The target is a response regulatory domain-containing protein from unclassified Candidatus Omnitrophota.

Target sequence: MADKKVLIVEDDEDLQTLYGLYLQGESFEICKAYNGIQAIDAVQKFCPDVIVLDMIMPKMDGEAFFLYLRTQLRITNVPVIIASVNEKIPPQMYAHGIQATLRKPFTVEILVDKIREALANSETAAPHKIMSRLKPPKENK

Starting minibinder sequence: QSESKRRREIIRLFERIQILMKLLKKTKDKKEKRKYIELLQEVLKELRKLLGSNFSEDFEPLFEMLRSYAEELEEAVKELDQ

Here is the predicted structure of the unmutated complex.
């Protein structure tokens, strides 16, 4: 069975390296993006099964990336786990589907648990291929 | 400004420590263990410096984690010296 793909969006290079080492040991295929712009490119090329998203980053922050992902790219079938130092997540983000939020600092074991929960939910909800082809109900303009 | 940036630095140091501790427990190679221990000791020193200069209620859970990690690191050093 192919390893599940995890995109980690985090601007700290040392932390990215450490997450990569730990999560690869948990049989995940890891892609790294250091800002929202790189994350947009990575989503399209890597096609992750789950995204772990740090809210505060340079250039394009986590909120901007998330809303772009959901509203412009219209990718709604990939669960997103939010990592934030703040308890408050902008309400607009909840309207577009967040799998989970993790308040920093959290243990890497809790992160693995949330990733596996997200992957299990996606498998029981709909096949990945079918969900990527679904379109929202038609809107009148 | 500087308080928000310093808080973020503190949290990133904690994140590095907890992952390094997990990697340290997984590795069997003594050279890698020494490398992880040295990195952990360096990060713990930086973290004590940042926390010791300005204590805040927001950092109280982190202070408890710091104490726990320091104890775990001391035990790992003892095991390596066997």
């Amino acid at each position: 069975m192919a390893d599940k793909k995890v995109l980690i969006v985090e601007d700290d290079e040392d932390l990215q390296t450490l997450y990569g080492l730990y999560l690869q040991g948990e049989s995940f295929e890891i892609c790294k993006a250091y800002n929202g712009i790189q994350a947009i490119d990575a989503v399209q090329k890597f096609c992750p099964d789950v995204i772990v998203l740090d809210m505060i980053m340079p250039k394009m922050d986590g909120e901007a990336f998330f809303l772009y992902l959901r509203t412009q790219l219209r990718i709604t079938n990939v669960p997103v786990i939010i990592a934030s130092v703040n308890e408050k997540i902008p309400p607009q983000m909840y309207a577009h589907g967040i799998q989970a939020t993790l308040r920093k600092p959290f243990t890497v074991e809790i992160l693995v648990d949330k990733i596996r929960e997200a992957l299990a939910n996606s498998e029981t909800a709909a096949p990945h291929k079918i969900m990527s082809r679904l379109k929202p109900p038609k809107e009148n303009k | 400004q500087s308080e928000s940036k310093r808080r973020r630095e503190i949290i990133r140091l904690f994140e590095r420590i907890q992952i390094l501790m997990k990697l340290l427990k997984k590795t069997k190679d003594k050279k890698e263990k020494r490398k992880y221990i040295e990195l952990l000791q360096e990060v713990l020193k930086e973290l004590r410096k940042l926390l010791g200069s300005n204590f805040s209620e927001d950092f109280e859970p982190l202070f408890e984690m710091l104490r726990s990690y320091a104890e775990e690191l001391e035990e790992a050093v003892k095991e390596l010296d066997q």

All structures and outcomes here are computed predictions, with no experimental confirmation.

What happens with the swap L23Q, given that L23, in the binder's first helix, rests against target L21?

Result: Predicted binding is far weaker, and the binder cannot be placed reliably. A polar amide is probably a poor partner for the target's leucine. The starting design remains the current lead.

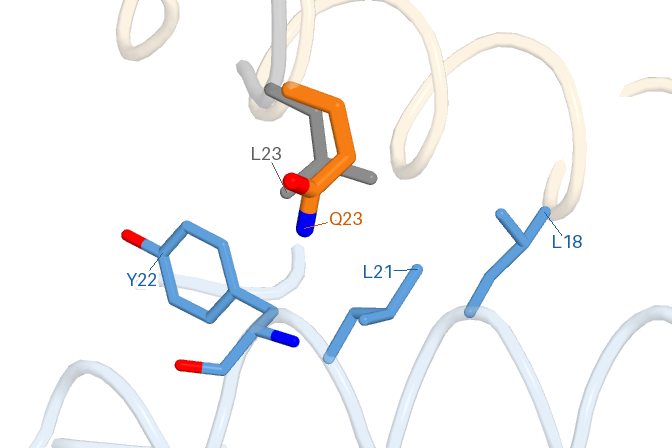
L23Q on the earlier pose near target L18, L21 and Y22, with the old side chain gray, the new one orange and target residues blue. Each close-up shows one of several predicted models, with close polar atoms joined by dashes; the text follows the consensus of the predictions, so the two can differ.

On the same helix, binder E15 touches target L15 and forms a salt bridge with target K104. How does E15M fare?

Result: The swap is predicted to strengthen binding and joins the current lead. M15 lies against target K104, P105 and F106, while binder Q18 gains a hydrogen bond to the F106 backbone. This patch seems to value flexible nonpolar packing above the salt bridge.

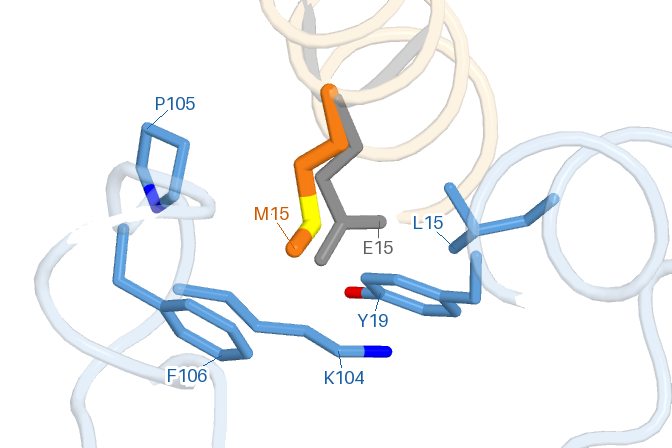
E15M with target L15, Y19, K104, P105 and F106.

Binder R12 pairs with target E10 and D11, binder I19 touches target L18 and Y19, and binder K22 meets target Y22 and E109. What does R12S+I19T+K22L do?

Result: It is predicted to destabilize the complex severely and is dropped. The binder sits differently, with S12 at target T107 and V108, T19 at target K104 and P105, and L22 grazing target V85. The lost salt bridges may have helped position the helix, though no swap can be blamed alone.

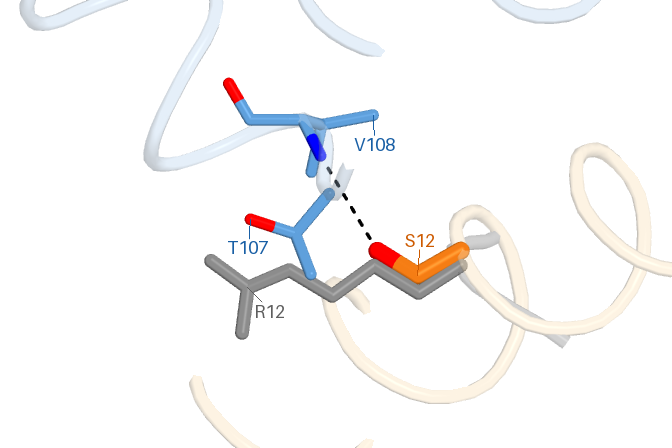
R12S near target T107 and V108, with the old binder laid onto the new pose.

Binder R16 lies along target L15 and L18 and forms a salt bridge with target D14. What follows from R16W?

Result: Predicted binding is much weaker, with no dependable placement, so arginine stays. Tryptophan gives up the charge pairing, and its rigid ring may be too bulky here.

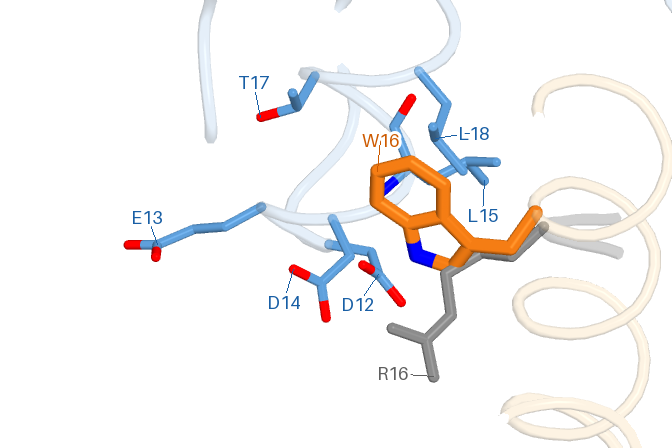
R16W on the earlier pose near target D12, D14, L15 and L18.

What about M15F+I19M+L23I? Binder M15 covers target K104, P105 and F106, binder I19 meets target L18 and Y19, and binder L23 meets target L21 and Y22.

Result: The combination is predicted to be highly damaging and is set aside. No trustworthy arrangement emerges. All the new residues are hydrophobic, which suggests that shape matters at one or more of these positions.

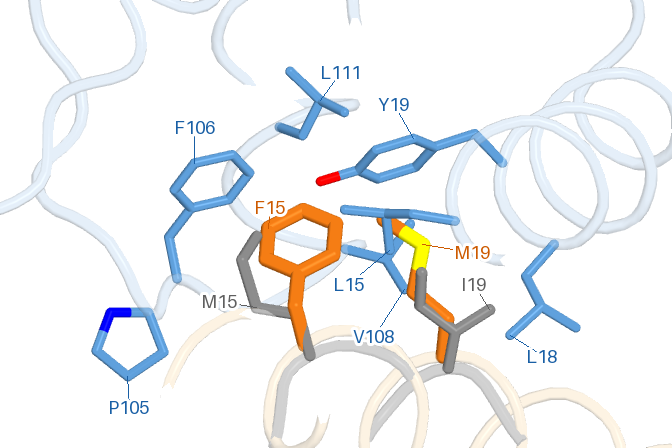
M15F+I19M on the earlier pose near target L15, L18, Y19, P105 and F106.

Binder R16 pairs with target D14, binder K26 pairs with target E26 beside Y22, and L62, on the binder's third helix, grazes target P105. Where does R16E+K26R+L62M lead?

Result: It is predicted to weaken binding greatly, and the current lead stands. R26 keeps the salt bridge and M62 stays marginal, but E16 now sits close to target D12 and D14. Repulsion among these acids is the likeliest cause, although this design does not isolate it.

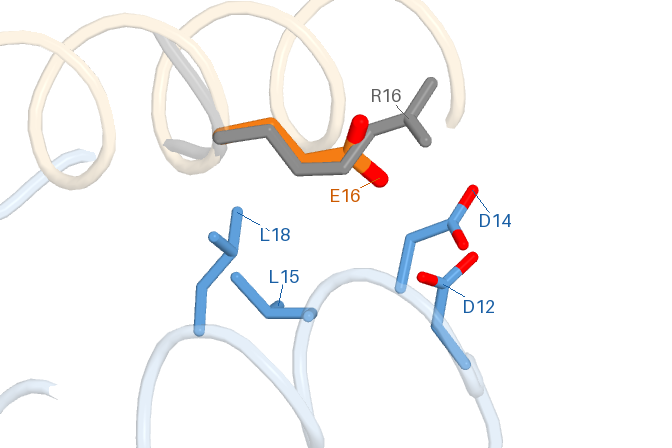
R16E with target D12, D14, L15 and L18.

What does I19T do by itself, where the binder's isoleucine leans on target L18 and Y19?

Result: Predicted binding is far weaker and the binder's position becomes uncertain, so the swap is not kept. Threonine is branched like isoleucine but smaller and more polar, and this version of the binder apparently needs the nonpolar contact.

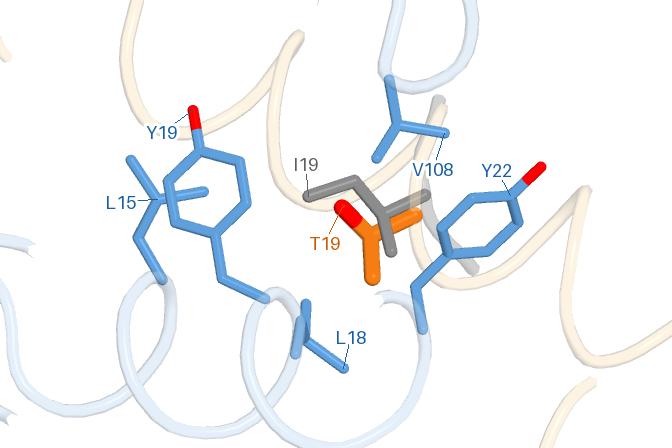
I19T on the earlier pose near target L18, Y19 and V108.

Binder R7 skims target N86, binder I11 sits against target V85, K104 and P105, and binder R12 pairs with target E10 and D11. How does R7Q+I11Y+R12L compare?

Result: This design is predicted to weaken binding and is dropped. Q7 gains a hydrogen bond to target N86, but Y11 no longer reaches target K104, and L12 only touches target D12. Losing a positive charge beside the acidic loop plausibly contributes.

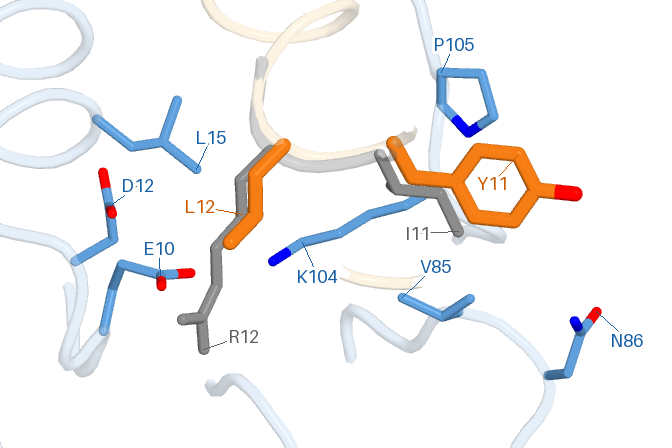
R12L+I11Y with target E10, D12, V85, K104 and P105.

What comes of I19V+L20M+K26E? Binder I19 and L20 both touch target L18, the former also reaches target Y19, and binder K26 pairs with target E26.

Result: The swaps are predicted to destabilize the complex greatly, leaving no reliable structure, and none is kept. Glutamate facing glutamate and reduced packing at position 19 are both possible causes.

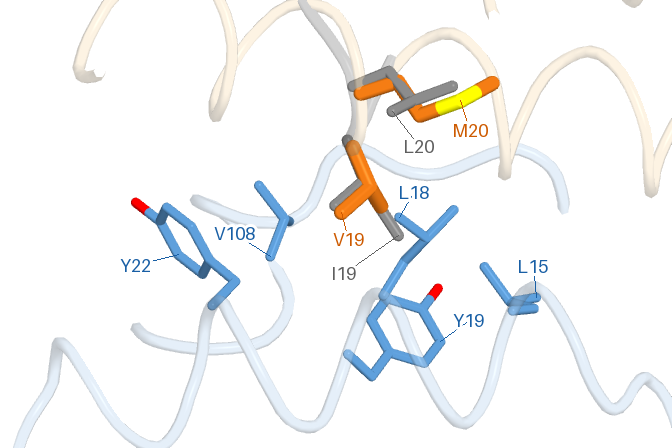
I19V+L20M with target L15, L18, Y19, Y22 and V108.

Binder Q18 rests on target T107 and V108 and hydrogen bonds to the backbone of target F106 and V108. What is the effect of Q18D?

Result: Predicted binding is stronger, and the current lead becomes E15M+Q18D. D18 retains the T107 contact and the V108 hydrogen bond, though not the one to F106. A short, charged acceptor may suit that backbone amide especially well. Binder R12 also loses both its salt bridge to target E10 and its closeness to the like-charged target K104.

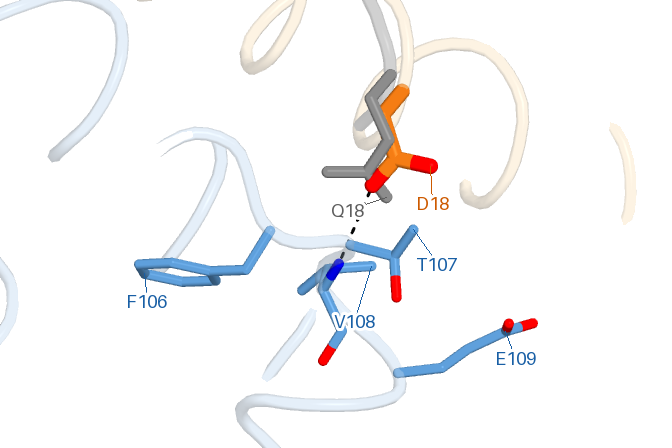
Q18D with target F106, T107, V108 and E109.

Binder R16 lies along target D14, L15 and L18, binder I19 touches target L18, Y19 and V108, and V43, on the binder's second helix, has no lasting target contact. What does R16K+I19T+V43K bring?

Result: The set is predicted to be advantageous, and all three swaps enter the current lead. K16 keeps arginine's packing partners but forms its salt bridge with target D12 instead of D14. T19 touches target L18 and V108, and K43 just reaches target D14. Extra positive charge near these acids may help, but no swap earns the credit alone. The earlier predicted damage from I19T evidently depends on the surrounding sequence, in a way the contacts do not explain.

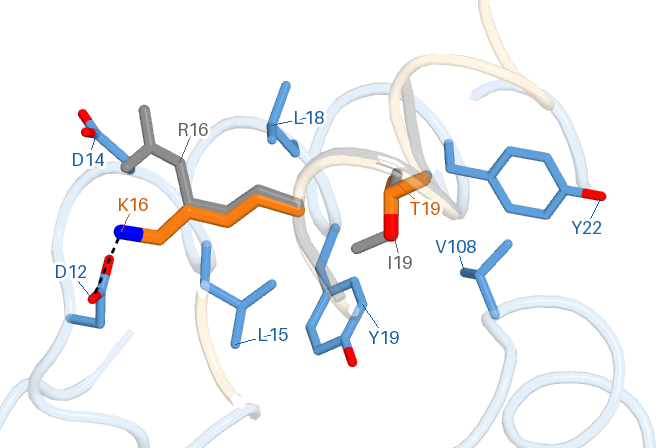
R16K+I19T with target D12, D14, L15, L18, Y19 and V108.

With binder K16 paired to target D12 and lying along target D14, L15 and L18, how does K16V turn out?

Result: It is predicted to be tolerated, without a gain, so lysine stays. V16 still touches target L15 and L18, while binder R12 trades target D11 for D14. That packing and rearrangement may make up for the missing charge.

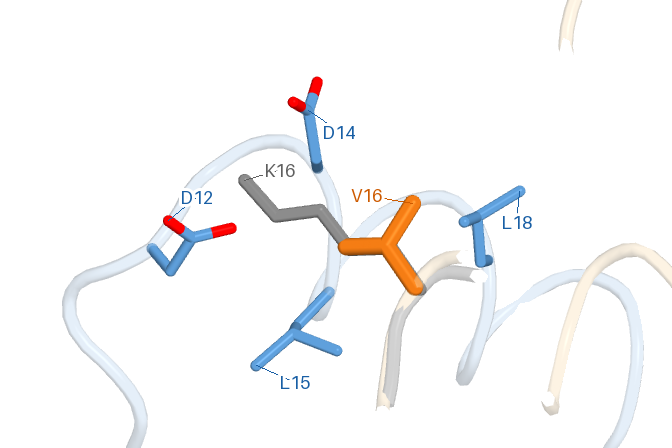
K16V with target D12, D14, L15 and L18.

E75, on the binder's third helix, has no regular partner on the target. What does the charge reversal E75R do?

Result: Predicted binding is essentially unchanged, and the current lead stands. R75 also finds no partner, so its charge is probably too remote to matter.

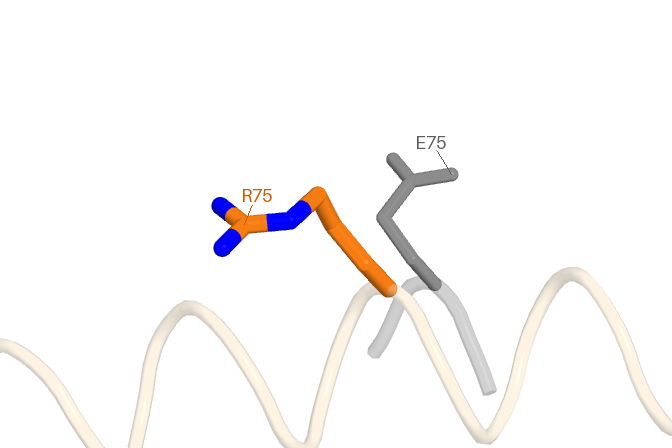
E75R, with no target residue near enough to draw.

What about S2T+L39Q+F59V, which alters one residue in each binder helix, none in consistent contact with the target?

Result: These swaps are predicted to be tolerated but are not adopted. The new residues also stay out of the interface, which probably explains the indifference.

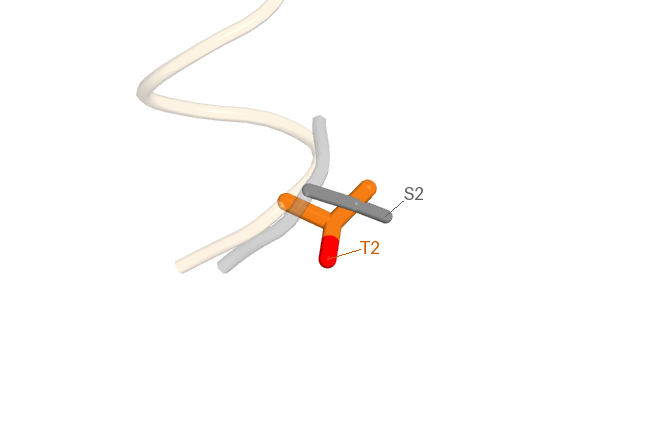
S2T, with no target residue in drawing range.

Binder R12 now forms salt bridges with target D11 and D12, close to the positive target K104. How does R12K perform?

Result: Predicted binding is about the same, so arginine stays. K12 pairs with target E10, D11 and D54 and remains near target K104. Either positive side chain appears to suit this acidic cluster.

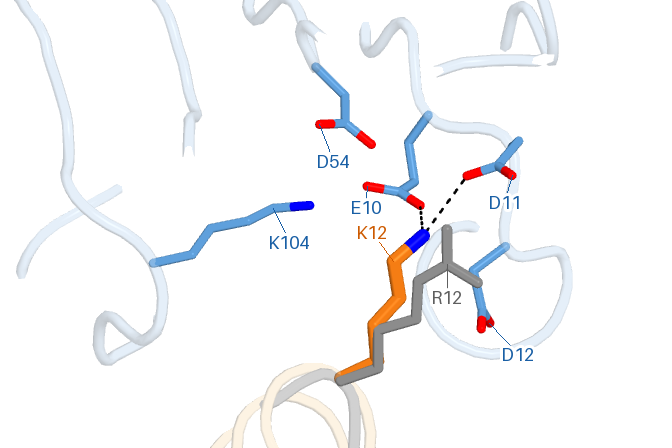
R12K with target E10, D11, D12, D54 and K104.

Binder T19 touches target L18 and V108, while binder E32 and G52 lack stable target contacts. What happens with T19I+E32R+G52A?

Result: The design is predicted to bind about as well as the current lead, which stays. I19 regains target Y19, but binder M15 loses target L15 and binder L62 loses target P105. These changes may cancel out.

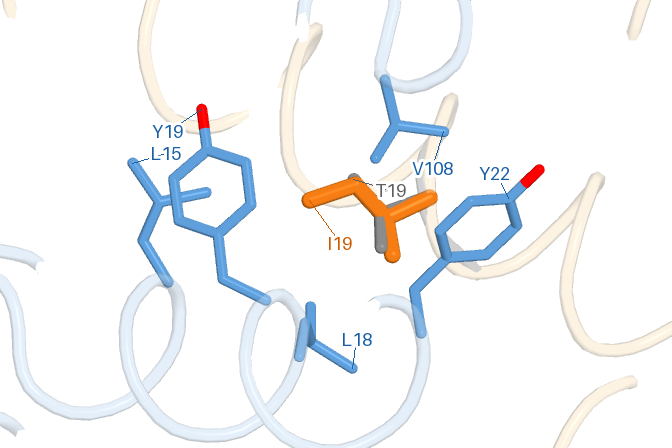
T19I with target L15, L18, Y19, Y22 and V108.

E46, on the binder's second helix, makes no sustained contact with the target. What does E46R change?

Result: The swap is predicted to be neutral and is not carried forward. R46 does not engage the target either, so its added charge presumably has little to act on.

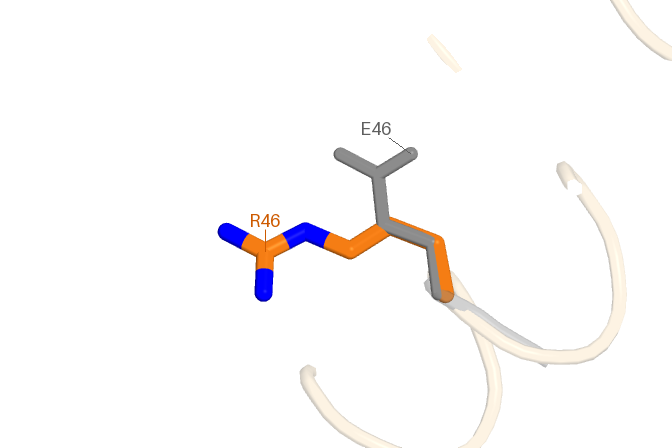
E46R, with no target residue close enough to show.

The best design overall is E15M+R16K+Q18D+I19T+V43K. Its predicted binding is far stronger than that of the starting design, and its interface is modelled with confidence.

Final sequence: QSESKRRREIIRLFMKIDTLMKLLKKTKDKKEKRKYIELLQEKLKELRKLLGSNFSEDFEPLFEMLRSYAEELEEAVKELDQ

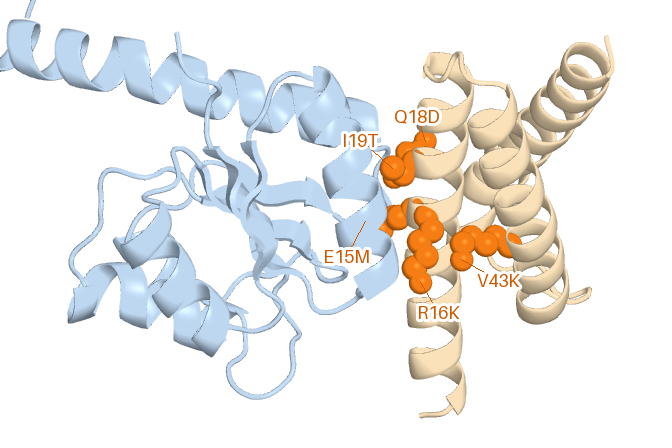
The final complex, with the target pale blue, the binder pale orange and side chains that differ from the start as orange spheres.

What, then, does this target want? The predictions favor an interface carried by the binder's first helix, with nonpolar packing in the middle and positive charges toward both ends. The best-supported choices are methionine at 15, against target K104, P105 and F106, and aspartate at 18, accepting a hydrogen bond from the backbone of target V108. Binder I11, L20 and L23 extend the nonpolar face. Position 19 accepts isoleucine, while threonine succeeds only alongside D18, K16 and K43 in these designs.

At one end, the predictions favor arginine or lysine at binder position 12, facing the target's acidic loop. Position 16 takes lysine, arginine or valine, all of which reach target L15 and L18. At the other end, binder K22 and K26 pair with target E109 and E26, though neither is tested alone.

The predictions argue against tryptophan at 16 and glutamine at 23. Less directly, through combined swaps, they also disfavor acids at 16 or 26, removing the charge at 12, and reshaping several central hydrophobic residues at once. Swaps away from the interface show no predicted benefit of their own.